# Fitting a minibinder to a nucleotidyltransferase domain

An exposed phenylalanine, set on a helix near a histidine and an isoleucine, marks the site considered here. The target is a polymerase beta nucleotidyltransferase domain-containing protein from Sporomusa, and the binder is a helical miniprotein of 82 residues. Nothing is measured in the laboratory: every structure and every outcome is computed.

Target sequence: MMDIHPRHEHIVKTILRRHVPDAAVYAFGSRVALTAKPHSDLDLVIVGKEEIPIHCMHLLEEAFADSDLPFRVDVLDWHVIPDDFRKHIIKCREAICTGDGSR

Starting binder: SNPTPREVAEEVIELMKEDPGAANLRFFLYAKRNPDKAEEVYKLMLEIIKYDESFTEREREKATRNAEKAFRTWEAWLRRQQ

The binder's second helix lays Leu25, Phe28 and Leu29 across a patch formed by the target's Phe28, Leu76, Phe85, His88 and Ile89. Further along that helix, Lys32 and Arg33 meet acidic target residues. The binder's fourth helix reaches the target's Pro82, Asp84, Val80 and His58.

Each mutant is built from, and compared with, the best design so far, called the parent sequence.

## 1. D19G and K32M

Together, D19G and K32M seem to diminish affinity greatly in the prediction. The binder's Asp19, in a loop, only grazes the target's His88 and Lys91, whereas Lys32 forms a salt bridge with target Glu61 and rests against Leu76. Methionine keeps the length of lysine but lacks its charge, and glycine makes the loop more flexible. The mutant has no reliable pose, and either replacement could be responsible.

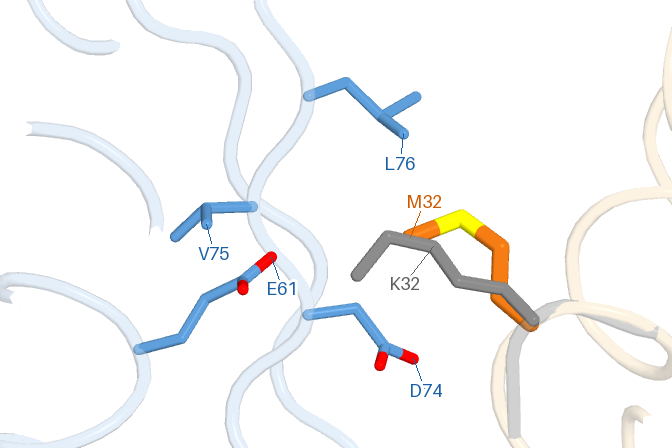
K32M laid onto the parent's pose near target Glu61, Asp74, Val75 and Leu76, with the old side chain gray, the new one orange and target residues blue. These views use one predicted model apiece and draw its polar contacts as dashes; a bond that most other predictions lack is treated as absent in the text.

## 2. G21A and R33L

In the G21A/R33L mutant, predicted recognition of the target is poorer. Both positions lie on the binder's second helix. Ala21 touches target Asp84, which glycine scarcely reached. Leu33 gives up arginine's salt bridges to target Asp41 and Asp74 and lies against Arg72 and Asp74 instead, while the binder's Ala22 loses contact with His88. A hydrophobic side chain may sit badly among these charges, though the two replacements cannot be separated.

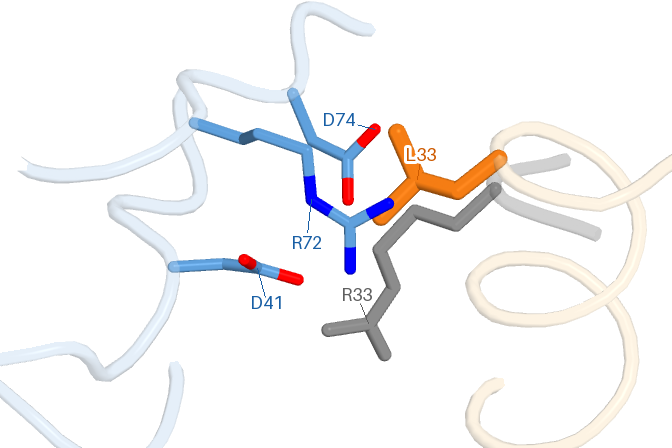
R33L beside target Asp41, Arg72 and Asp74.

## 3. D19E and T73V

The binder with D19E and T73V is predicted to be a stronger hit than the parent sequence. One extra methylene lets Glu19 form a hydrogen bond with target His88 and a salt bridge with Lys91. On the fourth helix, Val73 keeps threonine's contact with target Pro82, now with a wholly nonpolar side chain, but no longer meets Phe85. The binder's Asn24 also gains a hydrogen bond to target Asp84. Either replacement may contribute, and both are carried forward.

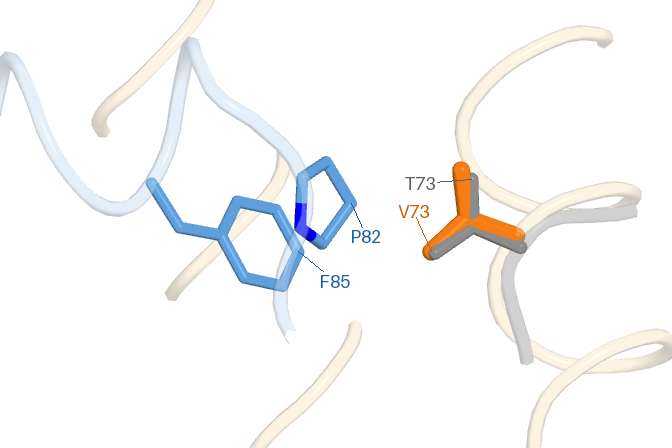
T73V beside target Pro82 and Phe85.

## 4. E19R and A22S

The E19R and A22S replacements sharply reduce predicted affinity, leaving no dependable pose. Arginine puts a positive charge where the binder's Glu19 paired with target Lys91. Serine adds a hydroxyl where Ala22, on the second helix, rested on target His88. Charge repulsion is a reasonable explanation, but serine may share the blame.

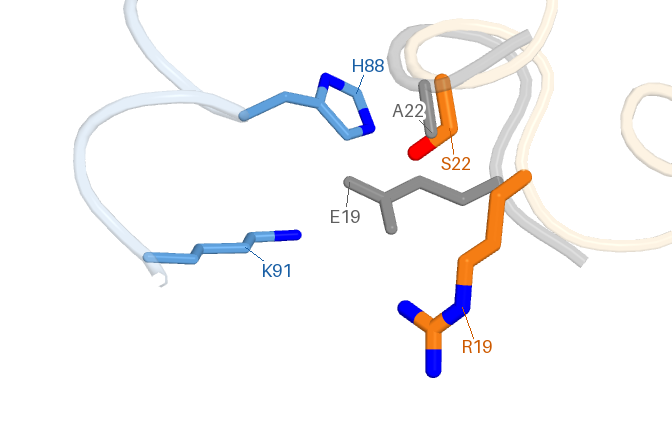
E19R and A22S near target His88 and Lys91.

## 5. K32L

K32L seems to diminish modelled affinity severely, and the binder finds no convincing placement. In the parent sequence, Lys32 bridges two target carboxylates, Glu61 and Asp74, while its hydrocarbon stem lies on Leu76. Leucine could supply the nonpolar contact but neither salt bridge. This single replacement shows that position 32 matters in its own right, probably through its charge and reach.

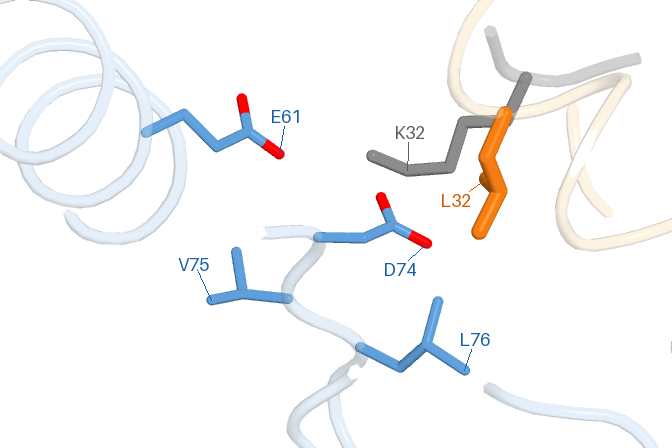
K32L near target Glu61, Asp74, Val75 and Leu76.

## 6. R80Y

In the R80Y mutant, computed recognition is weaker. Arg80, on the binder's fourth helix, forms a salt bridge with target Glu51 and leans on Val80. Tyrosine keeps the Val80 contact, adds Ile54 and makes a hydrogen bond to Glu51. The extra packing apparently fails to make up for the ion pair, or for the hydrogen bond lost between binder Asn24 and target Asp84.

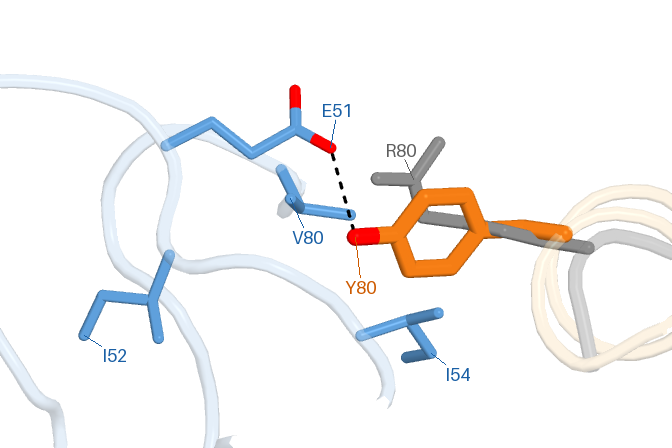
R80Y among target Glu51, Ile52, Ile54 and Val80.

## 7. E19D and K69Q

The binder carrying E19D and K69Q is expected to be a weaker hit than the parent sequence. The shorter Asp19 still pairs with target Lys91 but loses the hydrogen bond to His88. On the fourth helix, neutral Gln69 makes no lasting contact where lysine formed a salt bridge with target Asp84. Each replacement removes a polar interaction, so the cost cannot be assigned to one.

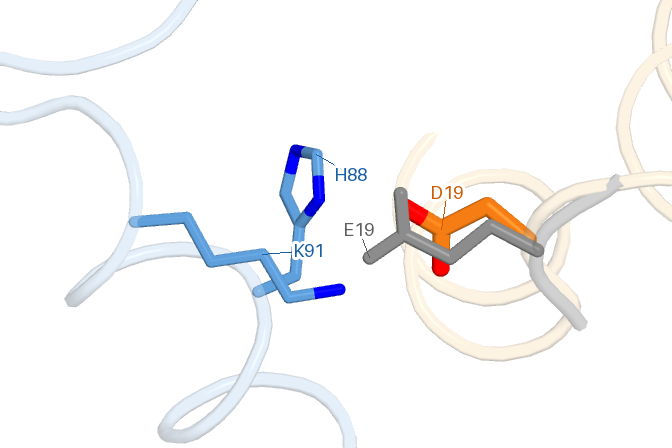
E19D beside target His88 and Lys91.

## 8. E19F and V73L

The E19F and V73L replacements greatly reduce expected affinity, and no trustworthy pose emerges. Phenylalanine cannot reproduce the polar bonds between the binder's Glu19 and target His88 and Lys91. Leucine is larger than the valine that rested on target Pro82 and branches further from the backbone. Lost polar contacts, a poorer fit, or both could be at work.

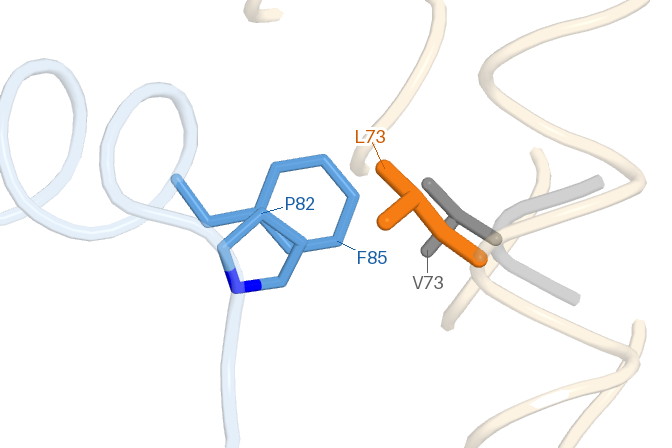
V73L near target Pro82 and Phe85.

## 9. A22D and A67R

A22D with A67R seems to diminish predicted affinity markedly. Asp22 keeps alanine's contact with target His88 and adds a hydrogen bond, but the binder's Glu19 loses its own bond to that histidine. Binder Leu25 also parts from target Ile89, and Lys69 from Asp84. Position 67, on the fourth helix, has no persistent target contact as either residue. Asp22 may compete with Glu19, although an indirect effect of Arg67 remains possible.

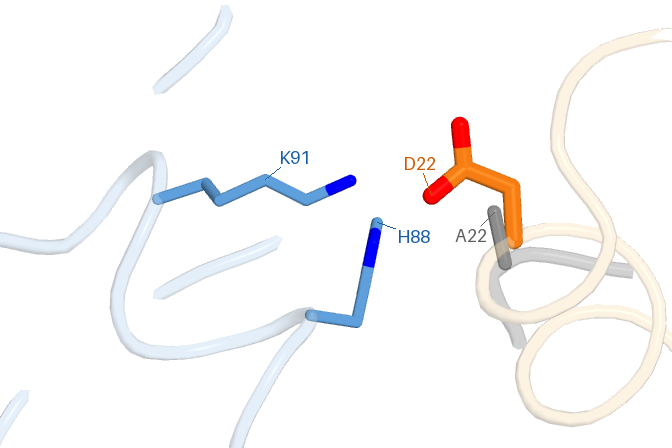
A22D beside target His88 and Lys91.

## 10. E19G and V73L

In the E19G/V73L mutant, predicted recognition is much poorer. Gly19 abandons target His88 and Lys91, and the binder's Asn24 loses its hydrogen bond to Asp84. Leu73 still lies on target Pro82, so the more visible damage is at position 19. However, leucine is never tested alone, and both mutants containing it fare badly.

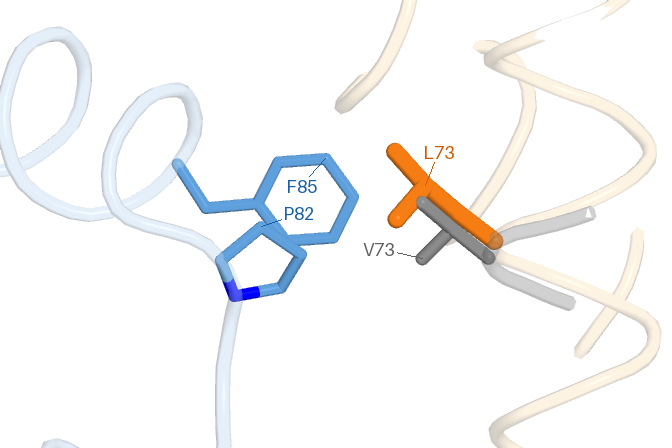
V73L beside target Pro82 and Phe85.

## 11. A22S and L25M

The binder with A22S and L25M is modelled as a far weaker hit than the parent sequence. Ser22 only brushes target His88. Met25, in the middle of the hydrophobic patch, keeps target Phe85, His88 and Ile89 but loses the target's Phe28, and the hydrogen bond from binder Asn24 to Asp84 disappears. The two conservative replacements seem jointly to loosen a close fit.

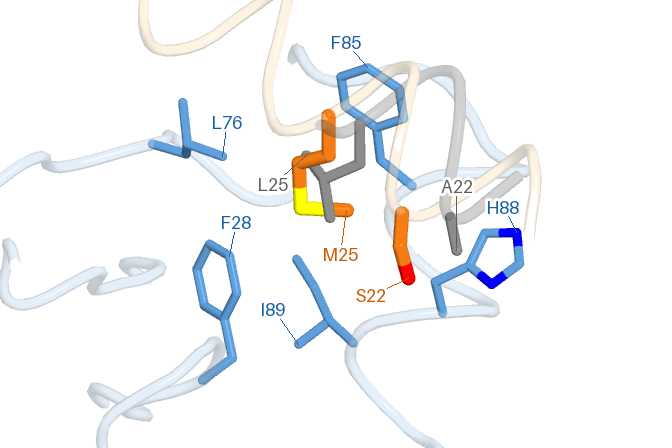
L25M and A22S near target Phe28, Leu76, Phe85, His88 and Ile89.

## 12. R33A and R72K

The R33A and R72K replacements enhance predicted affinity. In the parent sequence, Arg33 forms salt bridges with target Asp41, Asp43 and Asp74; alanine surrenders all three and barely reaches the surface. The binder's position 72, on the fourth helix, makes no regular contact before or after, while its Leu29 regains contact with the target's Phe28.

Removing a long cation from beside the target's own Arg72 may let the helix settle better, but the contacts do not fully explain the gain, and Lys72 may contribute. Both replacements enter the parent sequence.

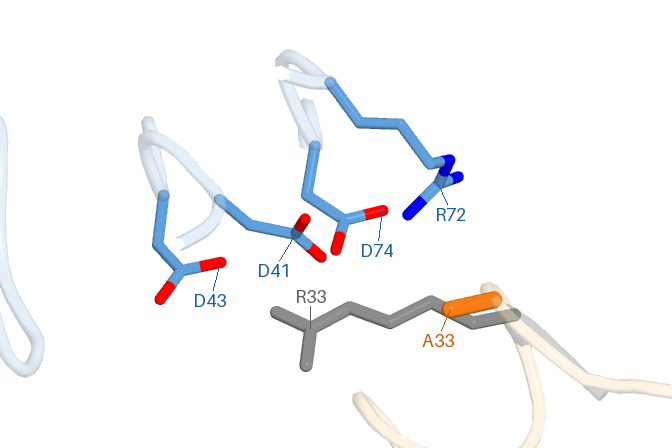
R33A near target Asp41, Asp43, Arg72 and Asp74.

## 13. G21K and K32H

G21K with K32H seems to diminish computed affinity drastically, with no well-defined pose. Histidine is shorter than lysine and mostly neutral, so it is ill suited to take over binder Lys32's salt bridges with target Glu61 and Asp74. Lys21 also adds bulk where glycine lay just off target Asp84 and Phe85. The change at position 32 could suffice, but it is not isolated here.

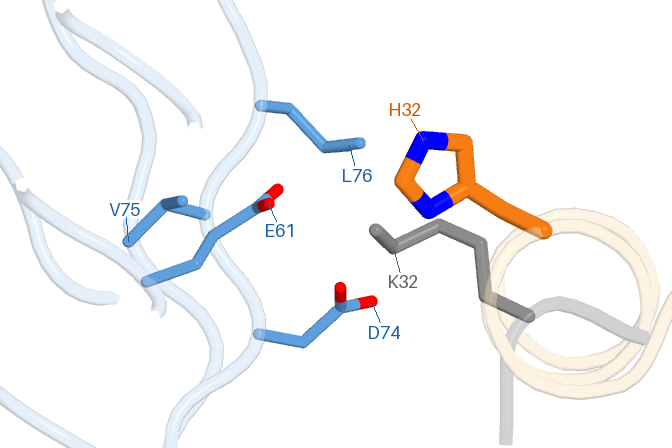
K32H near target Glu61, Asp74, Val75 and Leu76.

## 14. F28Y

In the F28Y mutant, modelled recognition declines. The binder's ring still lies on target Leu76 and Phe85, and Val73 gains a contact with Phe85, but Lys32 loses its salt bridge to target Asp74. The added hydroxyl finds no hydrogen-bonding partner on the target and may disturb the neighbouring lysine, one helical turn away.

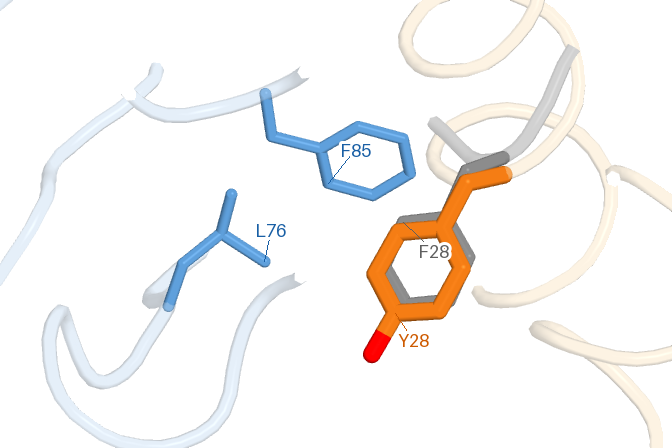
F28Y against target Leu76 and Phe85.

## 15. P20D

The binder with P20D is predicted to be a stronger hit than the parent sequence. Pro20, at the start of the second helix, has no steady contact with the target, and aspartate makes only a glancing approach to target Asp84. The contacts therefore do not explain the result. A negative charge suits the amino end of a helix, so the benefit may arise within the binder. Asp20 is retained.

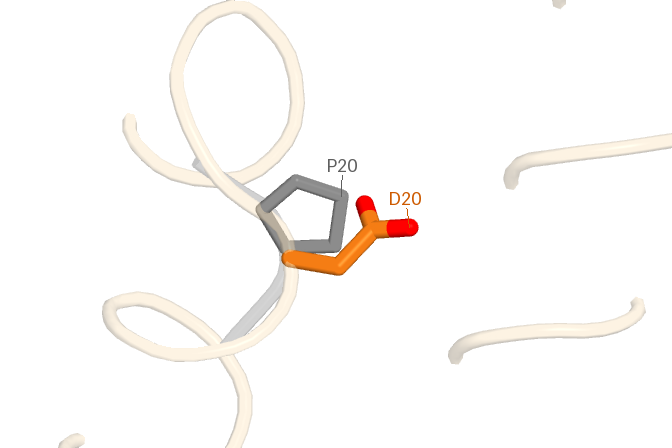
P20D, with no target residue close enough to be drawn.

## 16. K32Y and V73A

The K32Y and V73A replacements strongly reduce predicted affinity, and the binder no longer docks reliably. Tyrosine removes the charge that paired with target Glu61 and Asp74, while alanine shortens the side chain covering target Pro82. Lys32 does lie near the like-charged target Arg72, but any relief of that repulsion is evidently not enough to rescue this mutant.

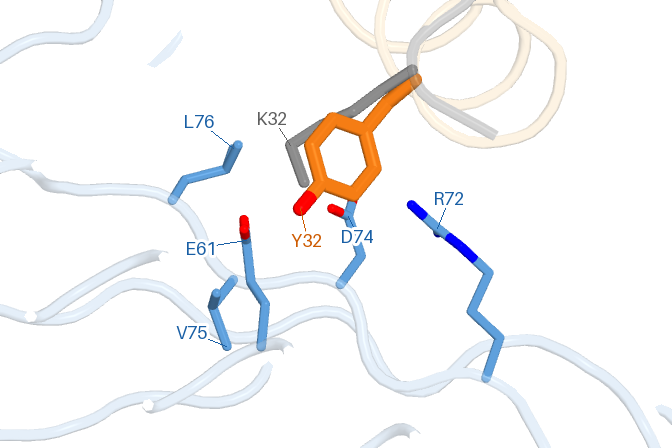
K32Y laid onto the parent's pose near target Glu61, Arg72, Asp74, Val75 and Leu76.

## 17. L25V and R80E

L25V with R80E seems to diminish expected affinity steeply, again without a credible pose. Valine is shorter and less favorable in a helix than the leucine that spans the target's Phe28, Phe85 and Ile89. Glu80 turns a salt bridge with target Glu51 into a likely repulsion. Either change could undermine the interface.

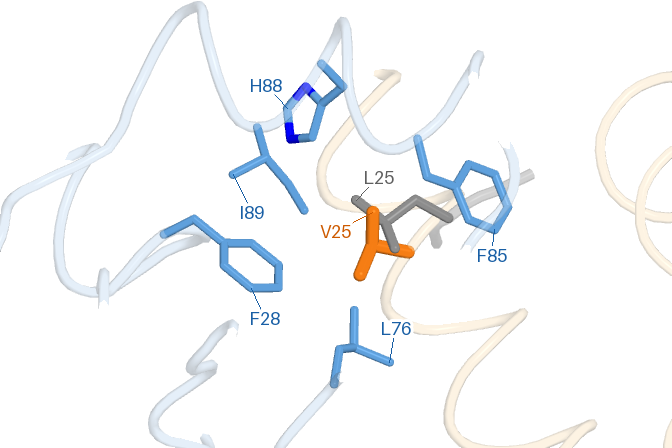
L25V near target Phe28, Leu76, Phe85, His88 and Ile89.

## 18. K32R and A33S

In the K32R/A33S mutant, predicted recognition is poorer. Arg32 preserves the salt bridges to target Glu61 and Asp74 and adds a hydrogen bond to the Val75 backbone. Ser33 bonds to target Arg72, which alanine hardly touched. Yet the binder's Phe28 loses contact with target Leu76, suggesting that the new bonds come at the expense of packing. This is the only mutant at position 32 that keeps a full positive charge, and the only one that keeps a reliable pose.

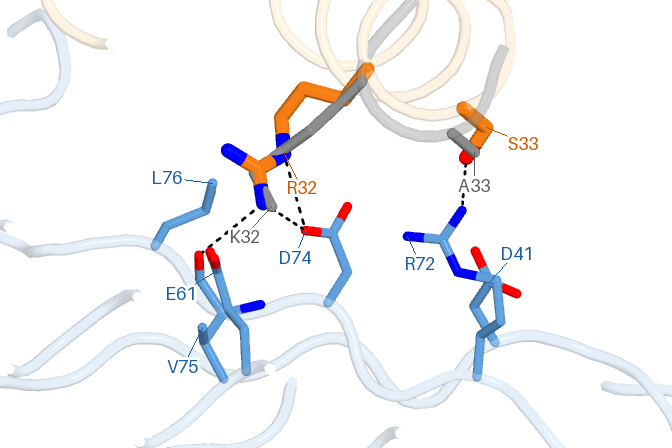
K32R and A33S among target Asp41, Glu61, Arg72, Asp74, Val75 and Leu76.

## 19. N24R and A33M

The binder with N24R and A33M is computed to be a much weaker hit than the parent sequence. On the second helix, Arg24 turns asparagine's hydrogen bond with target Asp84 into a salt bridge. Met33 lies against target Arg72 and Asp74 and makes a backbone hydrogen bond with Arg72. Other contacts also appear, although binder Glu19 stops packing against target His88. These mostly added contacts do not account for so large a loss; bulk at position 33 is one suspect, and Arg24 another.

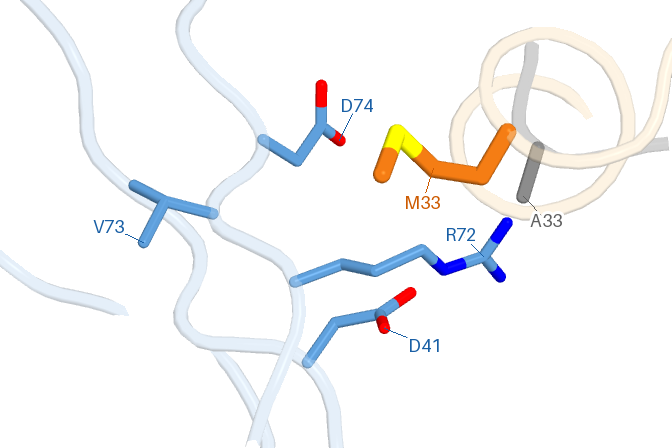
A33M beside target Asp41, Arg72, Val73 and Asp74.

## The final design

The best design overall is mutant 15, which carries D19E, P20D, R33A, R72K and T73V. It is predicted to bind far better than the starting binder, and its interface is modelled with confidence.

Final binder: SNPTPREVAEEVIELMKEEDGAANLRFFLYAKANPDKAEEVYKLMLEIIKYDESFTEREREKATRNAEKAFKVWEAWLRRQQ

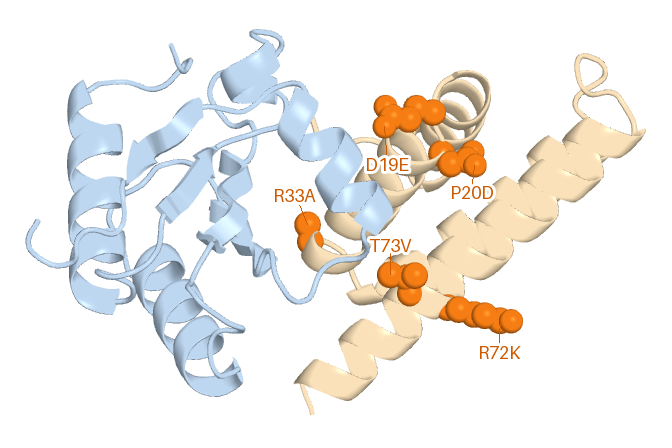
The final complex, with the target pale blue, the binder pale orange and side chains that differ from the start as orange spheres.

## What this target wants from a binder

The predictions favor a closely fitted hydrophobic core. Binder Leu25, Phe28 and Leu29 cover the target's Phe28, Leu76, Phe85 and Ile89, with Ala22 on His88 and Val73 on Pro82 at the margins. A hydroxyl on the ring at position 28 is unfavorable, and every mutant that changes Ala22, Leu25 or Val73 fares badly, though always alongside a second replacement.

Around this core, they favor charges of the right sign and reach. The clearest need is lysine at position 32, facing target Glu61 and Asp74. Arg80 suits target Glu51, and glutamate at position 19 reaches both His88 and Lys91. Binder Asn24 and Gln81 add hydrogen bonds to target Asp84 and His58. Alanine at position 33 belongs to the best combination, and aspartate at position 20 helps with almost no target contact.

The changes to avoid are neutralizing position 32, removing the acid at 19 or the base at 80, and probably placing a bulky side chain at 33. In these predictions, a new hydrogen bond or salt bridge is of little use if it displaces the contacts that already hold the binder in place.